# Shaping a minibinder against HyCI

The starting design is a 71-residue helical minibinder that rests two of its helices against HyCI, the bacterial hydrogenase 3 maturation endopeptidase. Every structure and binding effect described here is computed rather than measured.

Target sequence: MLEHLKLHLEGRVVVMGIGNTLRNDDGIGSLLVNRIKDKVPYIVYDAGANPENYLGKVIKDKPDNVVIIDAVDFGGKAGEFREWEEEGFETVNLFSTHNASLSLTINYLKNNLKADIIILIIQPQDIGFGDKLSPAVQEALDTLERWFYESTKKER

Starting design: SEEDREKLLFFYRLLKTAVDENYDDESKESVRSFVIPQIKQFPEFAGIDDEKLDAAKLAKLIRDYLRRNDQ

Backbone model:
Amino acid sequence: MLEHLKLHLEGRVVVMGIGNTLRNDDGIGSLLVNRIKDKVPYIVYDAGANPENYLGKVIKDKPDNVVIIDAVDFGGKAGEFREWEEEGFETVNLFSTHNASLSLTINYLKNNLKADIIILIIQPQDIGFGDKLSPAVQEALDTLERWFYESTKKER
Amino acid sequence: SEEDREKLLFFYRLLKTAVDENYDDESKESVRSFVIPQIKQFPEFAGIDDEKLDAAKLAKLIRDYLRRNDQ
Repeated sequence: MLEHLKLHLEGRVVVMGIGNTLRNDDGIGSLLVNRIKDKVPYIVYDAGANPENYLGKVIKDKPDNVVIIDAVDFGGKAGEFREWEEEGFETVNLFSTHNASLSLTINYLKNNLKADIIILIIQPQDIGFGDKLSPAVQEALDTLERWFYESTKKER
Repeated sequence: SEEDREKLLFFYRLLKTAVDENYDDESKESVRSFVIPQIKQFPEFAGIDDEKLDAAKLAKLIRDYLRRNDQ
């Protein structure tokens, strides 16, 4: 589970959570990074709804790997999550019909870093106004929090 | 459109952050060179003289457009 992401948790790692916690499931990226920031050895940014405010900091960190966590409607089941590895600006296809901000964030980082960029996307159920996760997305949050913590326990 | 507004807000905030946080000249240029080709695809910005627009002026230009067209 998340095997490509696990391989990229090496060297200097930046993890950025994106999401609006006032939009129910859209907040999962922000919530997850706040849950793990004191449990992992990575540089962690809670970008909220405005990743563009953090991109300069990420570039200055000169990471080997960047992990972006966001809620994206990719047609999956609620709470389903996937990893996606960026391979080029022109081929970015994060179901772009509904997330221009994420696409721009990825493209800007690719223009300014040689780091690999991995995107962890979670399928939302409800992104209406509100401050709570749907049950399926809450379960994904709990699962991913445990996964990140356990990923820091290296096997030698 | 909503997507166009989302893009312009992203560009504005990216530029504004570079100015407000005193990015070095190379970093400000990286922001400018990312933003300018993309906003020139909007008819309202197609004729801008990009050699005379630093990051702060470009941010103001985008903000002023967004305020005139606030929905």

On binder helix 1, F10 lies among target E52, S101, L104 and T105, while L14 spans target E52 and Y108. K7 and F11 also meet target L104, and E6 hydrogen-bonds to the backbone of target S101. R13 forms a salt bridge with target E52, and T17 a hydrogen bond with target N53.

In the following loop, Y23 hydrogen-bonds to the backbone of target G56. On helix 2, S30 hydrogen-bonds to target N112, V31 leans on target Y108, and F34 covers target L104, N107 and Y108.

Each variant is built from and compared with the working design, meaning the best so far. Residues belong to the binder unless marked as the target's.

## Variant 1

Is K7H+T17E+Y23E+S30A deleterious to binding?

Prediction: Yes, deleterious, so the starting design stays. The hydrogen bonds to target N53, G56 and N112 disappear, and H7 keeps target L104 but lets go of target A100. Losing those polar links plausibly hurts, though no mutation is tested alone.

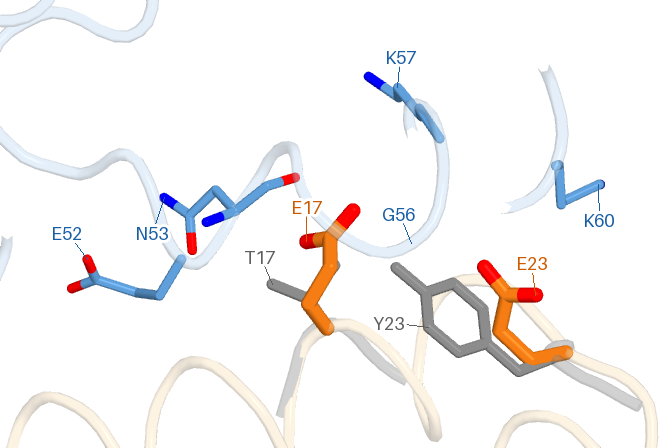
T17E and Y23E near target N53, G56 and K60, with old side chains in gray, new ones in orange and target residues in blue. Dashes in these pictures mark polar contacts in a single prediction; only those that persist from model to model count as bonds in the text.

## Variant 2

With a budget only for improved binding, does E3Q+F34R qualify?

Prediction: It doesn't; expected binding falls sharply. E3 only grazes target A100, whereas F34 covers target L104, N107 and Y108. Putting charged arginine on that largely hydrophobic patch is the likelier problem, but the variant has no reliable pose to confirm it.

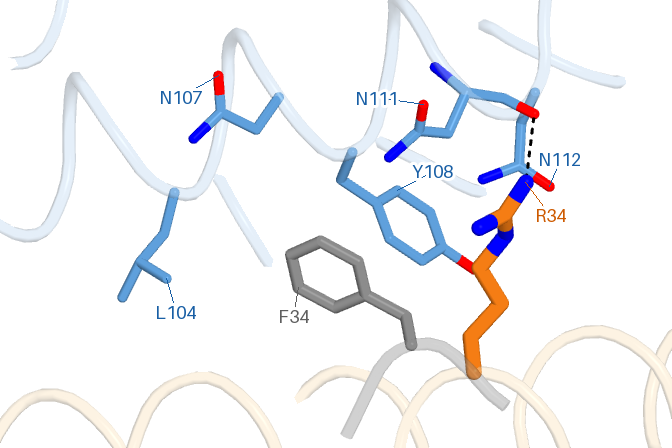
F34R beside target L104, N107 and Y108.

## Variant 3

How does L9F+F11M+L14A+E21P affect binding?

Prediction: Very unfavourably; modelled binding suffers badly, and the binder's placement becomes uncertain. L9 and E21 are peripheral, but F11 meets target L104 and L14 reaches target E52 and Y108. Alanine may leave a gap there, and proline may disturb helix 1.

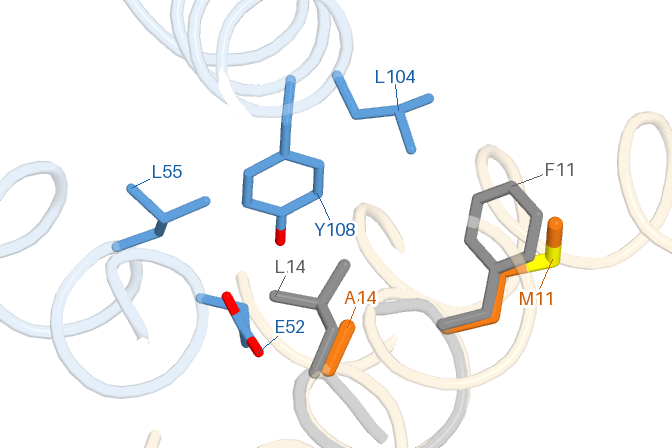
L14A and F11M, overlaid on the earlier design's pose, near target E52, L104 and Y108.

## Variant 4

Is L14N+Y23L+S30Q+V31W a weaker or stronger partner for the target?

Prediction: Much weaker, it appears, with no trustworthy bound arrangement. L14 and V31 both rest against target Y108, so making one polar and the other bulky may spoil the fit. The original hydrogen bonds to target G56 and N112 are also at risk.

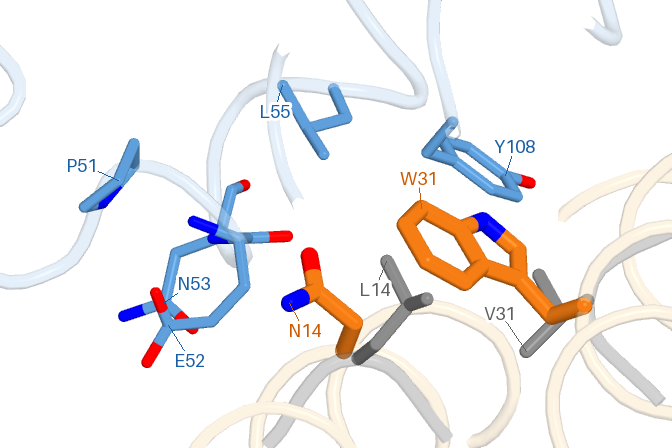
L14N and V31W, placed on the earlier design's pose, near target E52, L55 and Y108.

## Variant 5

What is the verdict on E6Q+F34L: tighter, looser or the same binding?

Prediction: Far looser, and the new contacts cannot be assigned. Glutamine removes the charge from a side chain that hydrogen-bonds to the backbone of target S101. Leucine keeps position 34 hydrophobic but lacks the ring that lies against target L104 and Y108. Either change could contribute.

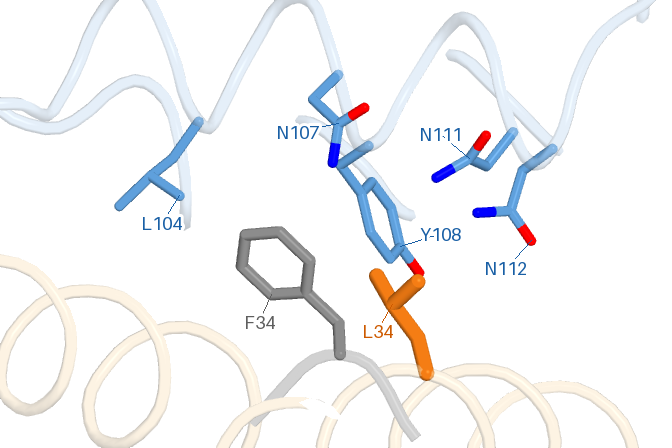
F34L facing target L104, N107 and Y108.

## Variant 6

Does T17P+Y23L outperform the working design at binding?

Prediction: No, it underperforms. Neither new residue holds a steady contact, so the hydrogen bonds to target N53 and G56 go, and L14 also slips off target E52. Proline lacks a backbone amide hydrogen and may distort helix 1 as well.

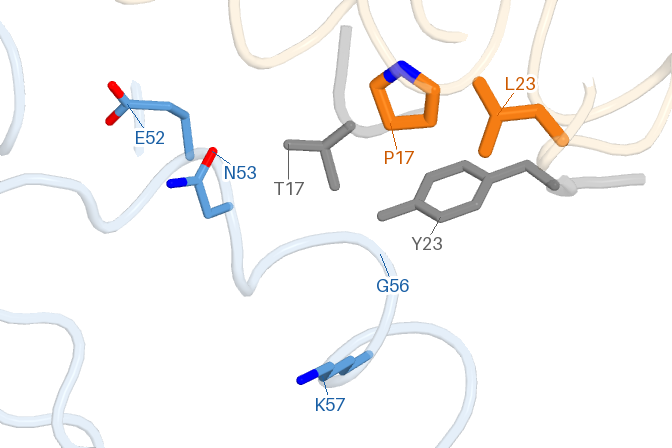
T17P and Y23L near target E52, N53 and G56.

## Variant 7

Is L9R+F10H+E21S+S27T harmful to binding?

Prediction: Yes, severely, and no dependable pose emerges. L9, E21 and S27 have little or no contact to lose, while F10 nestles among target E52, S101, L104 and T105. The smaller, more polar histidine is therefore the leading suspect, though it is not isolated.

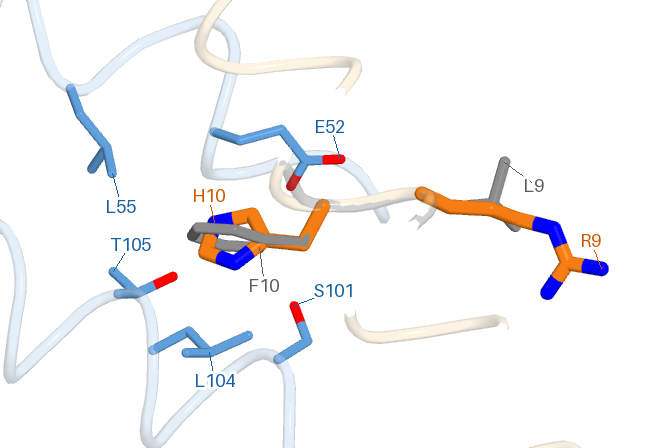
F10H and L9R, overlaid on the earlier design's pose, near target E52, S101, L104 and T105.

## Variant 8

If only gains in binding are worth paying for, does F11Q+L14Y+E21Q+Q38K qualify?

Prediction: It doesn't; computed binding drops steeply, leaving the binder's position unclear. E21 and Q38 merely brush the target. More plausibly, polar Q11 is a poor substitute for phenylalanine against target L104, or Y14 crowds the space that leucine fills between target E52 and Y108.

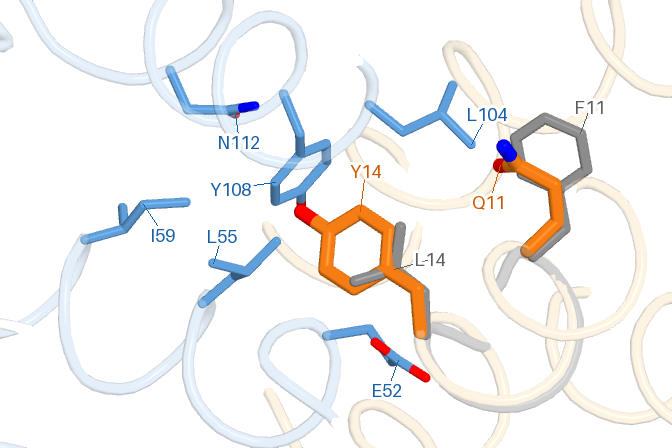
L14Y and F11Q, placed on the earlier design's pose, near target E52, L104 and Y108.

## Variant 9

What effect does F34M have on binding?

Prediction: A strongly unfavourable one. This mutation alone is enough to leave the complex without a convincing pose. Methionine is hydrophobic but flexible, which suggests that target L104, N107 and Y108 favour a broad, flat ring. The earlier arginine and leucine variants fit that reading.

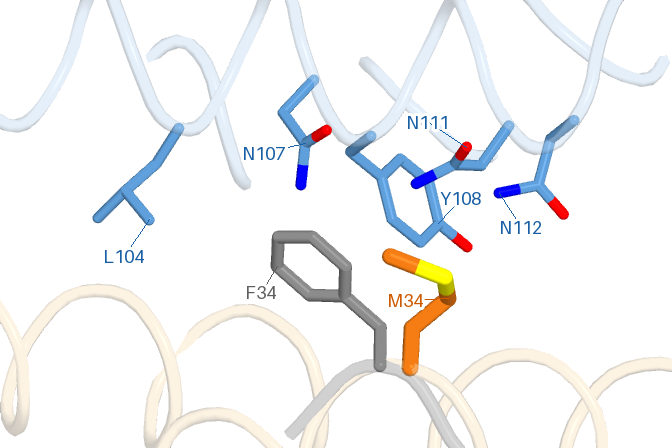
F34M alongside target L104, N107 and Y108.

## Variant 10

Does F10V+L14F make a weaker or stronger partner?

Prediction: Apparently far weaker, with no reliable new contacts to inspect. Valine probably underfills the site beside target S101, L104 and T105, while F14 may be too large next to target Y108. Keeping both positions hydrophobic is not sufficient; shape seems to matter too.

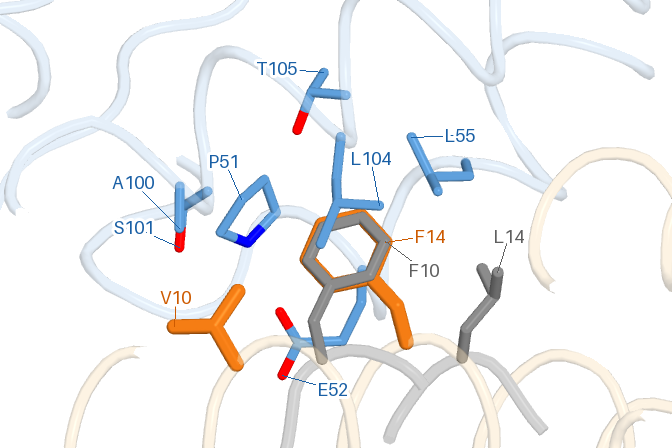
L14F and F10V near target E52, L55, S101, L104 and T105.

## Variant 11

Is binding with Y23Q+R63E tighter, looser or the same?

Prediction: Tighter, and this becomes the working design. Q23 gives up tyrosine's hydrogen bond and only skims target G56, while position 63, on helix 3, has no steady target contact before or after. The contacts do not explain the gain, but they show that Y23 is replaceable here.

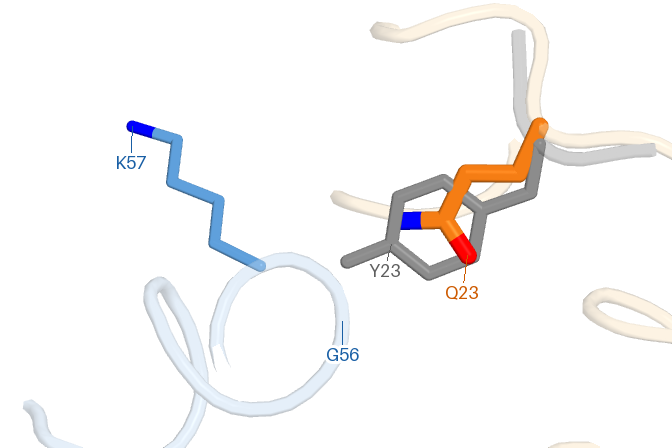
Y23Q beside target G56 and K57.

## Variant 12

Does K7I+S30G bind better than the working design?

Prediction: No, it underperforms and is set aside. I7 meets target A100 and L104 just as lysine does, but G30 loses the hydrogen bond to target N112. That loss, or glycine's tendency to loosen a helix, is the more likely cause.

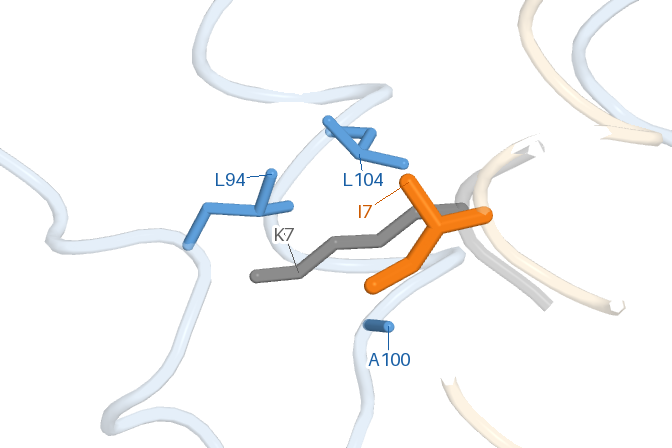
K7I near target L94, A100 and L104.

## Variant 13

Is K7I+N22D+S27Q+D70P deleterious to binding?

Prediction: No; it is advantageous, and all four mutations carry forward. Where S27 only brushes target Y108, the longer Q27 hydrogen-bonds to the backbone of target G56, the former partner of Y23. I7 offers a nonpolar surface to target A100 and L104, while loop positions 22 and 70 still make no steady contact.

The new hydrogen bond is a plausible explanation, but the credit cannot be divided. K7I now appears in both a predicted loss and a predicted gain, so its own effect is unknown.

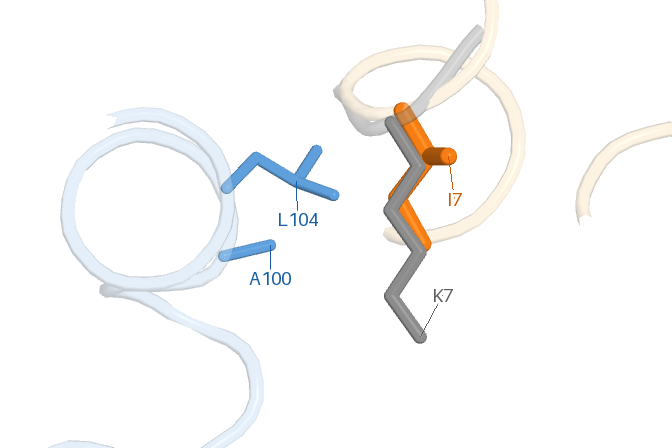
K7I against target A100 and L104.

## Variant 14

On a budget reserved for better binding, does F10M qualify?

Prediction: It doesn't; modelled binding goes down greatly. M10 keeps target E52, S101 and L104 and adds target A100, but contacts elsewhere shift. I7 leaves target A100 and L104 to join Q41 and F42 on target F95, and Q27 loses its bond to target G56. The F10 ring may hold the whole binder in register.

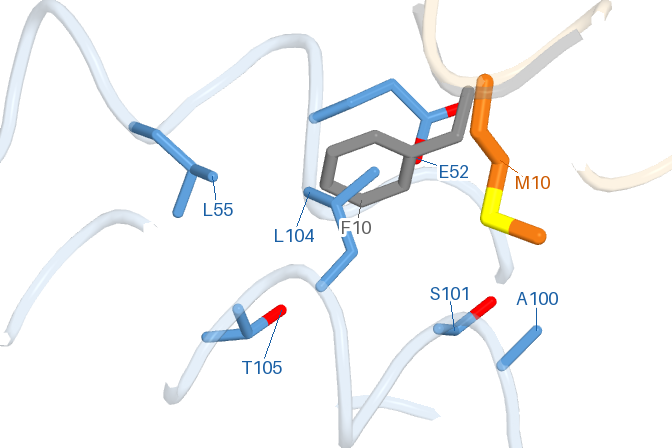
F10M among target E52, A100, S101 and L104.

## Variant 15

How is the effect of Q38I on binding best characterised?

Prediction: Neutral; binding is about the same, and Q38 stays. Glutamine lightly touches target L104, whereas isoleucine settles against target L94. This added hydrophobic contact brings no clear benefit, perhaps because it lies at the edge of the interface.

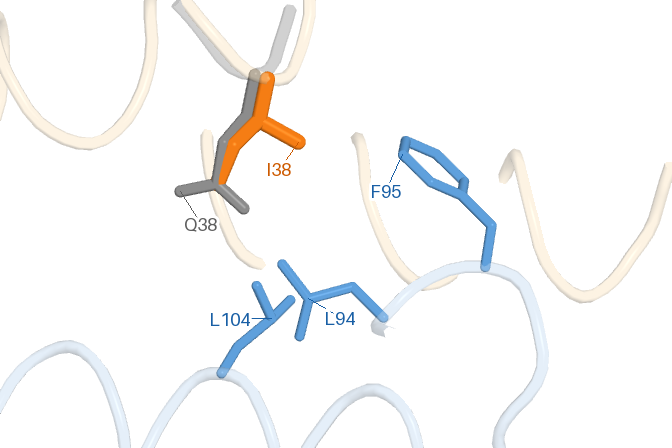
Q38I near target L94, F95 and L104.

## Variant 16

Is the L15S variant a weaker or stronger partner for the target?

Prediction: Stronger, it appears, and the mutation is kept. Neither leucine nor serine makes steady contact with the target, and neighbouring L14 loses its contact with target E52. An adjustment in how helix 1 sits is possible, but the contacts do not account for the gain.

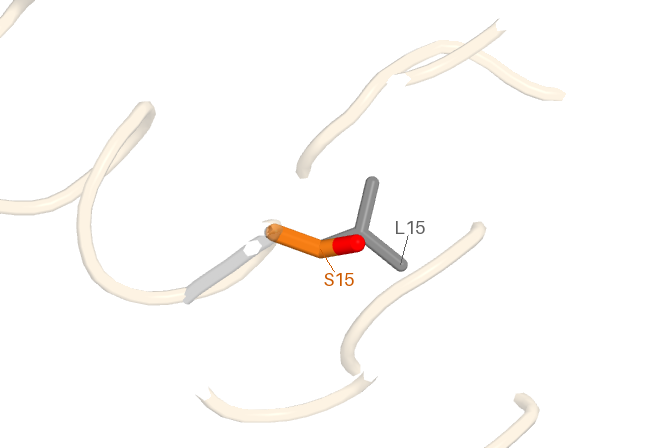
L15S, with no target residue close enough to be drawn.

## The final design and what HyCI favours

The best design is variant 16, which carries K7I+L15S+N22D+Y23Q+S27Q+R63E+D70P. It is predicted to bind far better than the start, with a confidently modelled interface.

Final sequence: SEEDREILLFFYRLSKTAVDEDQDDEQKESVRSFVIPQIKQFPEFAGIDDEKLDAAKLAKLIEDYLRRNPQ

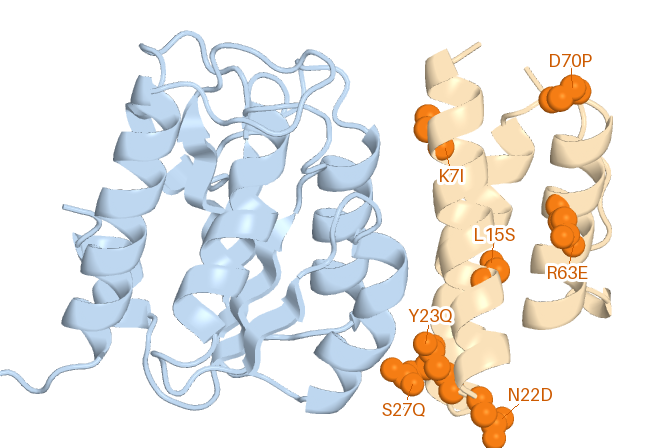
The final complex, with the target in pale blue, the binder in pale orange and side chains that differ from the start as orange spheres.

The predictions favour a closely fitted hydrophobic face over target L104 and Y108. Phenylalanine at positions 10 and 34 has the clearest support, since methionine alone at either causes a large predicted loss. I7, F11, L14 and V31 complete the face, with L14 now against target L55 and Y108. Leucine is the safest choice at 14, although its replacements all come with other mutations.

Around that face, the favoured design uses polar side chains. R13 and E21 form salt bridges with target E52 and K57, respectively. T17 hydrogen-bonds to target N53, Q27 to the backbone of target G56, and S30 to target N112. None of these links is tested on its own.

The predictions argue against replacing the rings at 10 and 34 and, less directly, against resizing L14, placing proline or glycine in the contacting helices, or removing the hydrogen bonds at 17 and 30. Extra contacts do not guarantee better predicted binding, while positions without direct contact, such as 15, are worth exploring once the central face is in place.